# Substitutions in a minibinder against a bacterial Roadblock/LAMTOR2 domain

The binder covered an exposed β-strand edge and the flanking helices of its target, a bacterial Roadblock/LAMTOR2 domain-containing protein. This surface offered backbone hydrogen-bonding groups, nonpolar side chains and arginines.

Target sequence: MPFKAILKTLVEKTRGATGAILLDWEGEAVADFSKISDIDLPAIGAHKDIILNRTRDALTRLKGENMSPNAFIGDGVKTIGISTELAKIALSTIKEGYYLVVTMEKNKPLGMAFFESKKAIKDIEREMG

Starting binder, 63 residues: MKIIYYVVSVLKGNEFKDVYDGIETVEETLKLLKEAAKKYKDIQVVLVVVFEDGTKIYILLNN

Computed backbone of the complex, before any changes:
């Protein structure tokens, strides 16, 4: 499965990553890969709306300045990180409303996840056609 | 949910560096984002939003 292989490479190259999941526009998993057998990737995918809502709220407070109304999905933003007490996640938007989610160990930096996600997105989009 | 403060950071490769920390107003945040974009040309600028419950959102700008 080419998507799973791309996710495997992403997780293996990202120091501190525990897993990755590719979600479609409905939030359903297209593919996933995890280093751990007891993963909660589907549950993380189900929370994508919460993550996006908090990001939208933050960007709306900046609304009316020089930022685009769709900055976090459109022209200005393709990747969002979130750190909570329960999770550390890098979320990236992909064409056709798909999302790439990378889960991280809580004490590991998100920067590597952002860096490797950009590479993986290119491969995913090529595979999508 | 309330935002307590903002951070303006840059991401060079995979390394994260805070440039302006503890920013409490929208107006100052936008000013400092513009200054960071000028100072750190071709480097990914990141807006960090810190919420009262400890949640941090990292928004990658200028991709």
């Amino acid at each position: 499965m080419p998507f799973k292989a791309i996710l495997k490479t992403l997780v293996e190259k990202t120091r501190g990553a525990t897993g990755a999941i590719l979600l479609d526009w409905e939030g359903e998993a297209v593919a996933d890969f995890s280093k751990i057998s007891d993963i909660d990737l589907p549950a993380i995918g189900a929370h994508k709306d919460i993550i996006l809502n908090r990001t939208r709220d933050a960007l709306t407070r900046l609304k009316g300045e020089n930022m685009s109304p769709n900055a976090f999905i459109g022209d200005g933003v393709k990747t969002i990180g979130i750190s909570t007490e329960l999770a550390k996640i890098a979320l990236s938007t992909i064409k056709e409303g798909y999302y790439l989610v990378v889960t991280m160990e809580k004490n590991k930096p998100l920067g590597m996840a952002f860096f490797e996600s950009k590479k993986a997105i290119k491969d995913i989009e090529r595979e999508m056609g | 949910m309330k935002i307590i403060y903002y951070v303006v950071s840059v991401l060079k490769g995979n390394e994260f560096k805070d440039v302006y920390d503890g920013i409490e107003t929208v107006e100052e945040t936008l000013k400092l984002l513009k200054e960071a974009a000028k100072k750190y040309k071709d480097i990914q600028v990141v807006l960090v939003v810190v919420f009262e419950d400890g949640t941090k959102i990292y928004i990658l700008l200028n991709n």

Every structure described here, and every rise, fall or lack of change in affinity, was estimated by computation rather than measured. Each design was made from the best one so far, called the reference, and compared with it. Substitutions were carried forward only when a design became the new reference.

## The paired strand and the helical face

In the starting design, the binder's fourth strand paired with target Thr79, Gly81 and Ser83, while its third strand and helix faced the target helix bearing Arg54, Ala58, Arg61 and Leu62.

Changing aspartate 53 to glutamine and isoleucine 57 to valine decreased predicted affinity. Asp53, in a binder loop, had formed a salt bridge with target Arg54. The neutral glutamine found no lasting partner, and binder Thr55 lost its hydrogen bond to that arginine. Val57 still met target Arg54 and Ile82, so the lost polar contacts seemed the likelier cause.

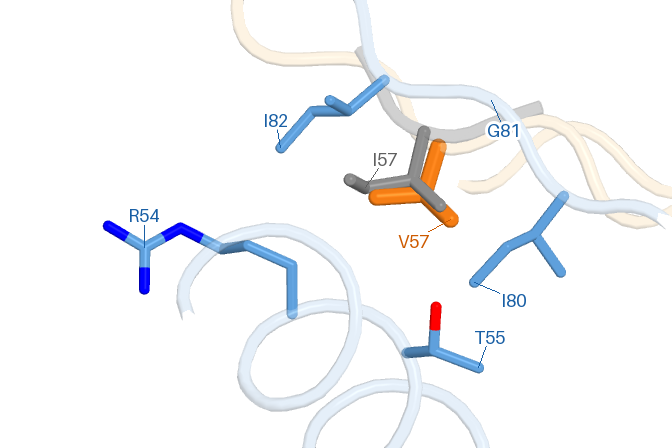
Isoleucine 57 to valine near target Arg54 and Ile82, with the old side chain gray, the new one orange and target residues blue. Here and below, any dashes link polar atoms that lie close in one sampled model; a bond that most other predictions lack is treated as absent in the text.

With phenylalanine 16 to valine and valine 49 to lysine, the binder was far less likely to bind, by the model. Phe16 had grazed target Phe114, and Val49, on the third strand, had rested on target Ala58. The new complex could not be placed reliably. A buried positive charge near target Arg61 was a plausible but unconfirmed cause.

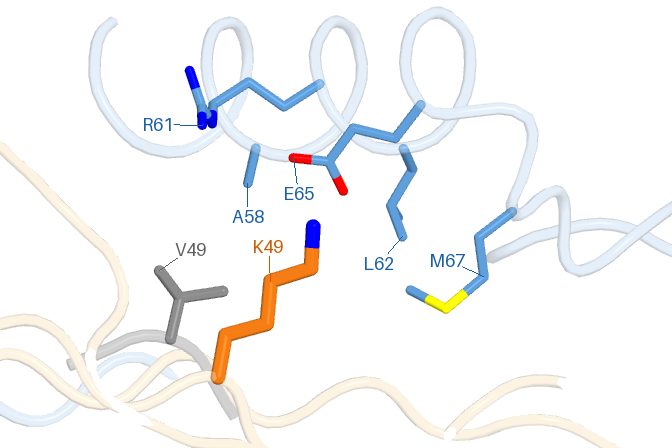
Valine 49 to lysine, with target Ala58, Arg61 and Leu62.

Predicted affinity also fell with methionine 1 to leucine and isoleucine 3 to methionine. At the binder's N-terminus, Leu1 kept the contact with target Arg54, but Met3 reached only target Arg61, whereas Ile3 had also covered Ala58. The branched isoleucine may have fitted this helix surface better.

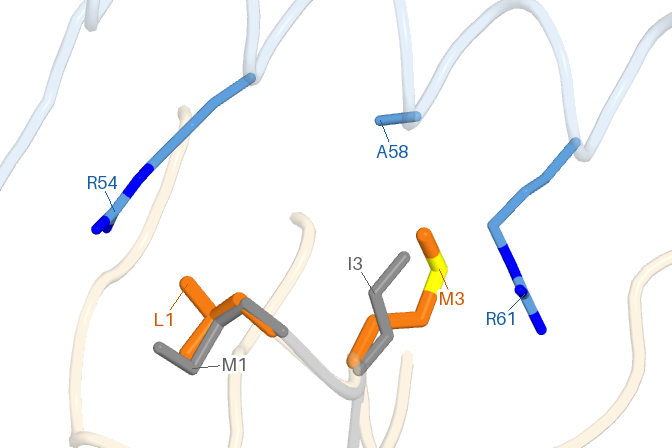
Methionine 1 to leucine and isoleucine 3 to methionine, beside target Arg54, Ala58 and Arg61.

Valine 26 to isoleucine with leucine 30 to glutamine left predicted affinity about the same. On the binder's helix, Ile26 stayed against target Arg61 and Leu62. Gln30 gave up target Met67 but still touched Leu62 and hydrogen-bonded to its backbone, perhaps offsetting packing lost elsewhere on target Ala58 and Leu59.

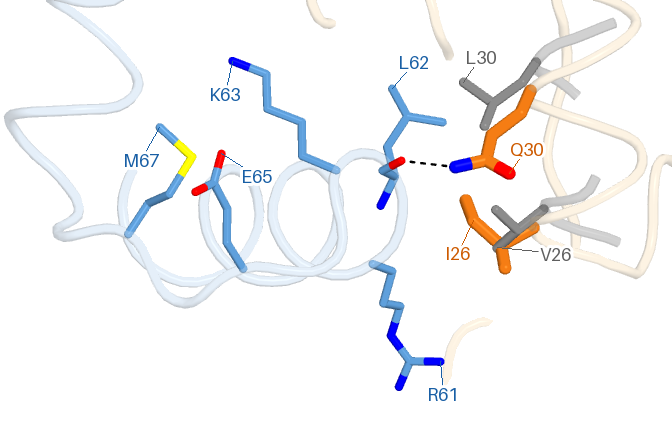
Valine 26 to isoleucine and leucine 30 to glutamine, with target Arg61, Leu62 and Met67.

## The fourth strand and nearby loops

A design carrying tyrosine 58 to histidine and leucine 61 to tryptophan was about as likely to bind as the reference, by the model. His58 kept the backbone bond to target Gly81 and the contact with Leu110, but no longer lay against Gly81 or Phe114. Binder Leu60 also parted from target Thr79. Trp61, replacing a marginal loop contact, reached target Leu62 and may have compensated.

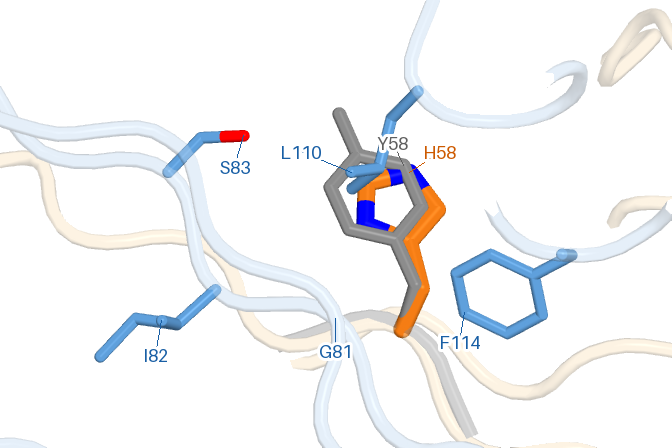
Tyrosine 58 to histidine, near target Gly81, Leu110 and Phe114.

Combining aspartate 53 to glutamine with leucine 60 to isoleucine lowered predicted affinity. Ile60 reproduced the leucine's contacts with target Thr79 and Phe114. Target Arg54 again lost both its salt bridge and its hydrogen bond with binder Thr55, which pointed to Gln53, although that substitution was never tested alone.

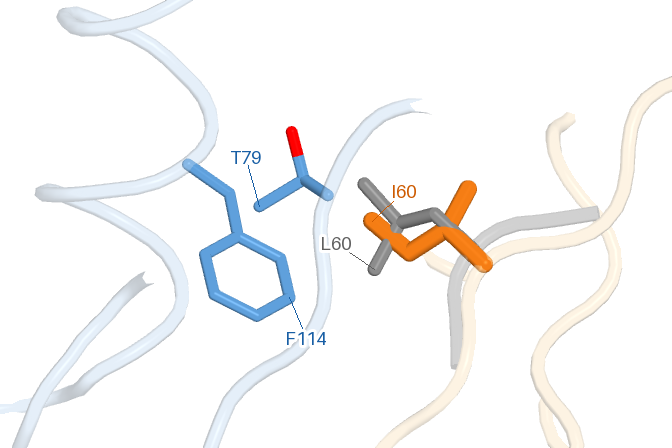
Leucine 60 to isoleucine, with target Thr79 and Phe114.

Leucine 11 to arginine and isoleucine 59 to valine made binding less likely, by the model. Leu11, on the first strand, had covered target Gly111 and Phe114, whereas the arginine lay against Phe115. The shorter Val59 retained target Val77 but lost target Thr55 and Leu59. Reduced nonpolar packing at either site could have been responsible.

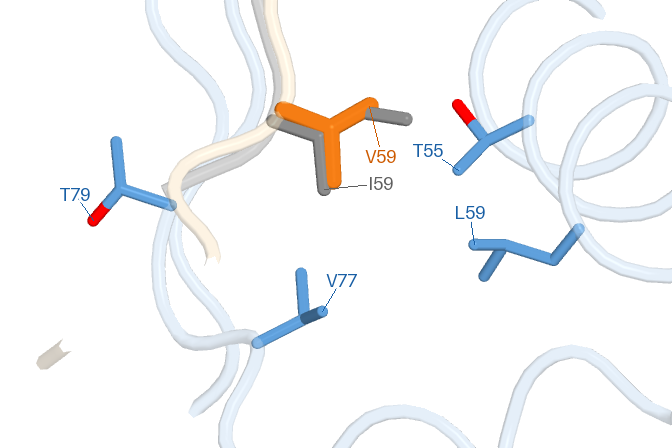
Isoleucine 59 to valine, among target Thr55, Leu59 and Val77.

A decrease in predicted affinity followed lysine 56 to methionine and leucine 61 to lysine. Met56 preserved the backbone bond to target Ser83, and Lys61, like the leucine, only brushed the target loop around Gly76. These contacts did not explain the result.

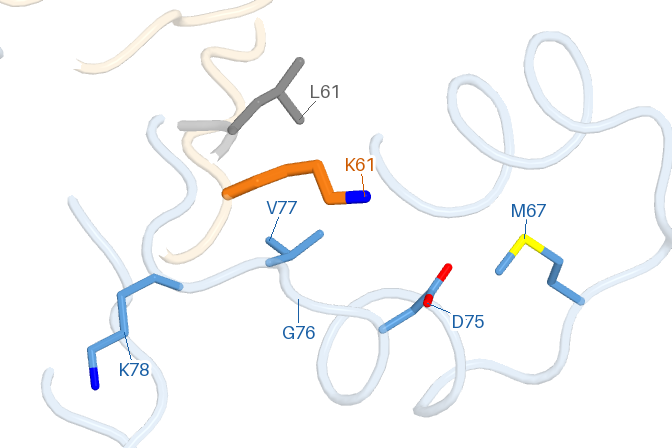
Leucine 61 to lysine, beside target Asp75, Gly76 and Val77.

When methionine 1 to aspartate was paired with leucine 61 to aspartate, predicted affinity decreased. Asp1 added a salt bridge to target Arg54, and Asp61 stayed peripheral. However, binder Leu11 lost its packing on target Phe114, as did binder Leu60 on target Thr79. The exposed charge pair apparently did not make up for the other changes.

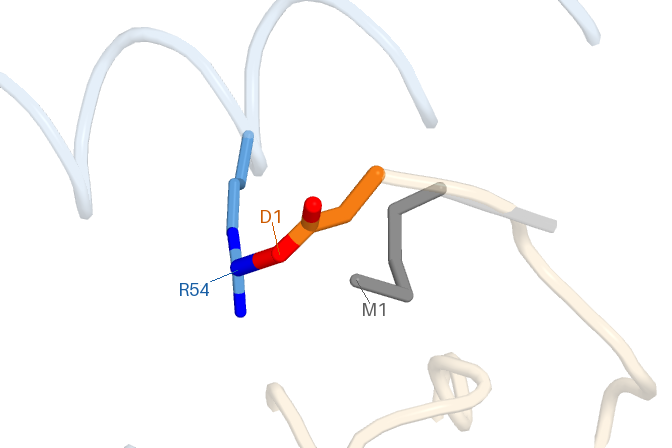
Methionine 1 to aspartate, next to target Arg54.

Leucine 30 to valine with tyrosine 58 to phenylalanine increased predicted affinity, and this design became the reference. Val30 kept target Leu62 but released Met67. Phe58 retained the tyrosine's backbone bond and its packing over target Gly81, Leu110 and Phe114. Removing the hydroxyl may have suited this nonpolar patch, where glycine leaves room for a ring, but neither substitution was isolated.

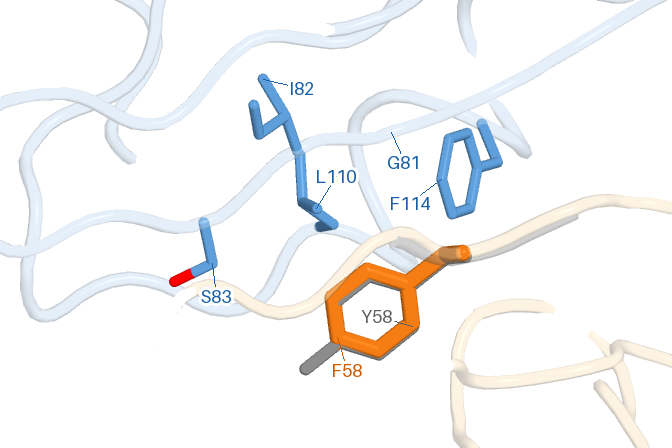
Tyrosine 58 to phenylalanine, with target Gly81, Leu110 and Phe114.

Against this reference, leucine 33 to lysine and leucine 60 to alanine reduced predicted affinity. Lys33 lost a faint contact with target Leu62. Ala60 still touched target Thr79 and Phe114, and new backbone bonds appeared, including one to target Lys78. The contacts gave no clear explanation, though alanine would bury less surface than leucine.

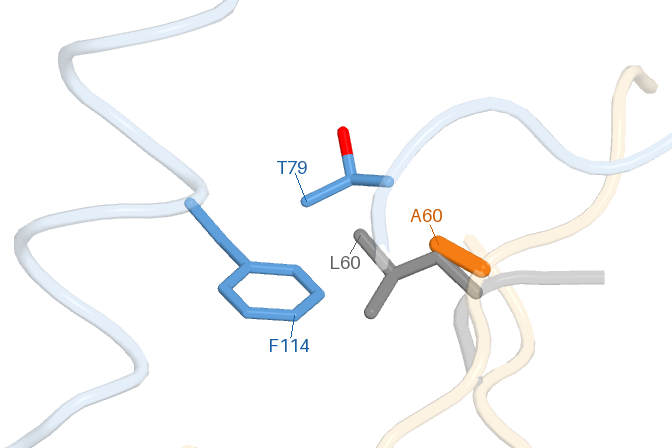
Leucine 60 to alanine, near target Thr79 and Phe114.

Phenylalanine 58 to glutamine and isoleucine 59 to serine produced a large decrease in predicted affinity. Gln58 held the backbone bond to target Gly81 but none of the ring's packing, and Ser59 only skimmed target Thr55 and Val77, where the isoleucine had been seated. Strand pairing appeared insufficient without nonpolar side chains to support it.

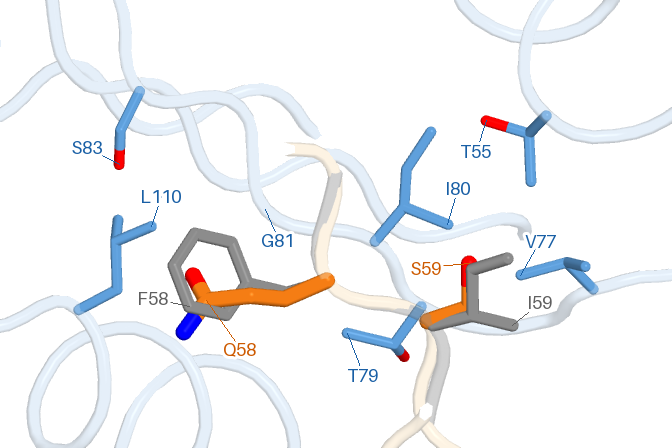
Phenylalanine 58 to glutamine and isoleucine 59 to serine, with target Thr55, Val77, Gly81 and Leu110.

## Around target Arg54 and the interface rim

Predicted affinity was essentially unchanged by phenylalanine 51 to tyrosine and lysine 56 to arginine. Tyr51 kept a ring against target Arg54, and Arg56 kept the backbone bond to target Ser83. Binder Asp53 and Thr55 lost their polar bonds to Arg54, and binder Val49 left target Ala58, suggesting that these contacts were dispensable in this setting.

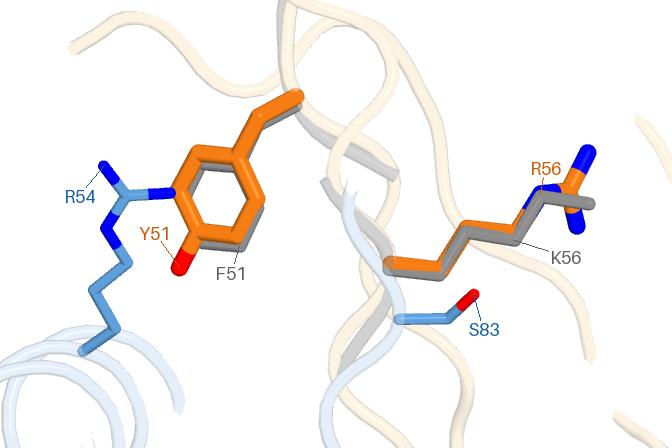
Phenylalanine 51 to tyrosine and lysine 56 to arginine, with target Arg54 and Ser83.

The model rated a design with isoleucine 3 to leucine and asparagine 14 to glutamate less likely to bind. Leu3 lost target Arg61, while Glu14, in a loop, kept target Met112 but lost Phe115. Binder Met1 and Asp53 also disengaged from target Arg54. Coverage thinned on both flanks of the interface, and either could have mattered.

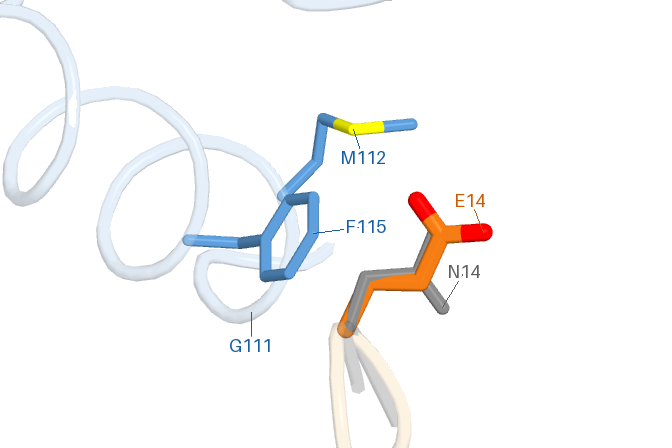
Asparagine 14 to glutamate, near target Gly111, Met112 and Phe115.

Changing phenylalanine 51 to alanine and aspartate 53 to serine lowered predicted affinity. Target Arg54 lost the aromatic ring, the salt bridge and its contacts with binder Thr55, which also left target Ile82. Small side chains probably left the long arginine poorly covered.

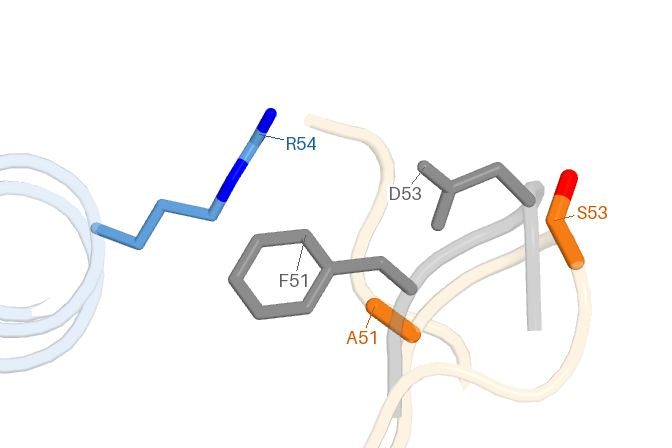
Phenylalanine 51 to alanine and aspartate 53 to serine, beside target Arg54.

With phenylalanine 51 to tyrosine and isoleucine 57 to leucine, the binder was more likely to bind, by the model, and both entered the reference. Both residues lay against target Arg54, and Leu57 contacted target Ile80 in place of Ile82. The polar bonds to Arg54 again disappeared. Because Tyr51 had been neutral alongside Arg56, the leucine's different branching seemed the likelier contributor, though it was not tested alone.

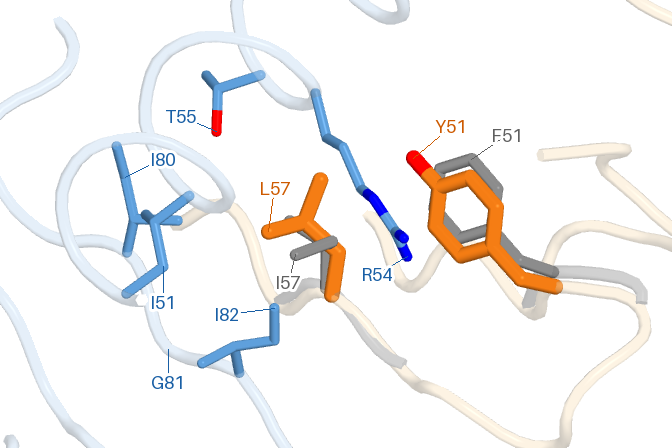
Phenylalanine 51 to tyrosine and isoleucine 57 to leucine, with target Arg54, Ile80 and Ile82.

## The binder's C-terminal end and helix

Leucine 60 to lysine with asparagine 63 to histidine decreased predicted affinity. Lys60 maintained the contacts with target Thr79 and Phe114, and binder position 63 had no persistent partner before or after. The contacts left the decrease unexplained, although a charge beside the nonpolar Phe114 patch may have been costly.

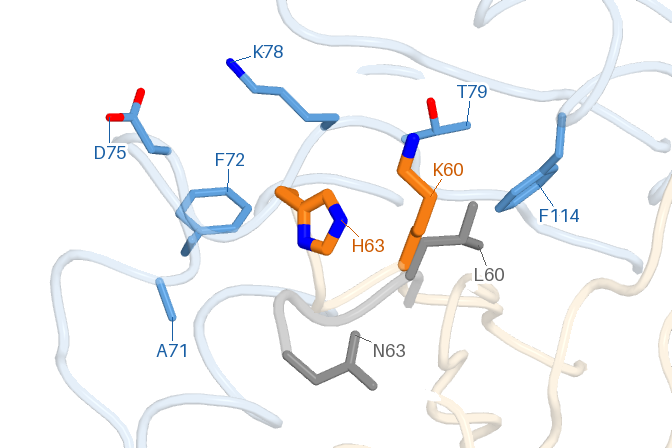
Leucine 60 to lysine and asparagine 63 to histidine, with target Lys78, Thr79 and Phe114.

Predicted affinity rose with valine 26 to proline and asparagine 62 to proline, and both were retained. Pro26 kept the contacts with target Arg61 and Leu62. Pro62 gave up a hydrogen bond to the backbone of target Gly76 but extended its packing from Gly76 to Val77. Binder Leu57 additionally reached target Thr55 and Ile82. Proline restricts the backbone, so either substitution may have steadied the bound shape.

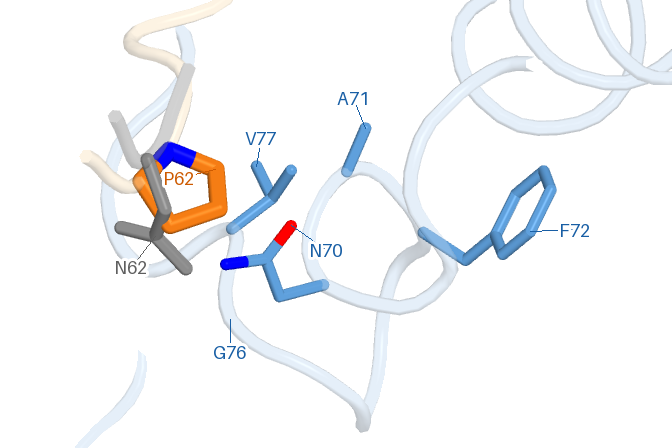
Asparagine 62 to proline, near target Gly76 and Val77.

## The interface as a whole

This last design was the best overall, with a predicted affinity far above that of the start. It carried Pro26, Val30, Tyr51, Leu57, Phe58 and Pro62.

Final binder: MKIIYYVVSVLKGNEFKDVYDGIETPEETVKLLKEAAKKYKDIQVVLVVVYEDGTKLFILLPN

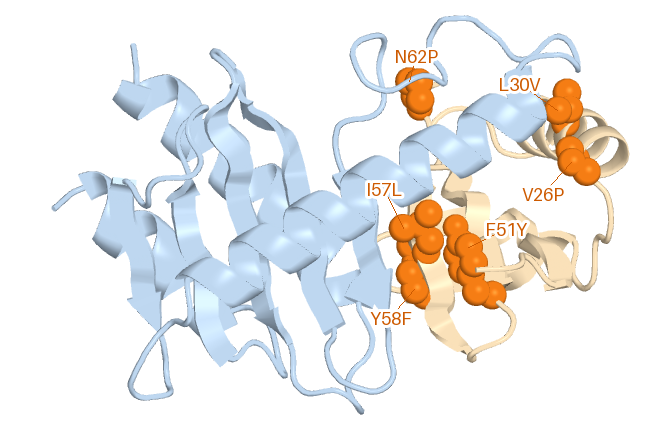
The final complex, with the target pale blue, the binder pale orange and side chains that differ from the start as orange spheres.

The predictions favored a binder strand whose positions 56, 58 and 60 paired with the backbone of target Ser83, Gly81 and Thr79, supported by substantial nonpolar side chains on both faces. On one face, binder Phe58 covered target Gly81, Leu110 and Phe114, and binder Leu60 shared Phe114. On the other, binder Leu57 met target Arg54, Thr55, Ile80 and Ile82, and binder Ile59 met target Thr55 and Val77.

Around that strand, the favored designs had an aromatic residue at 51 against target Arg54, compact side chains at 26 and 30 against target Leu62, and proline at 62 against target Gly76 and Val77. They retained binder Ile3, Leu11 and Asn14 at the rim, as well as Asp53, although its salt bridge was not required.

The predictions disfavored designs with small or polar replacements at binder positions 58 to 60, with His58 a tolerated exception, as well as those with positive charges at 11 or 49 or with small residues at both 51 and 53. Added hydrogen bonds or salt bridges did not reliably increase predicted affinity. Because all substitutions came in pairs, these preferences for individual positions remained inferences.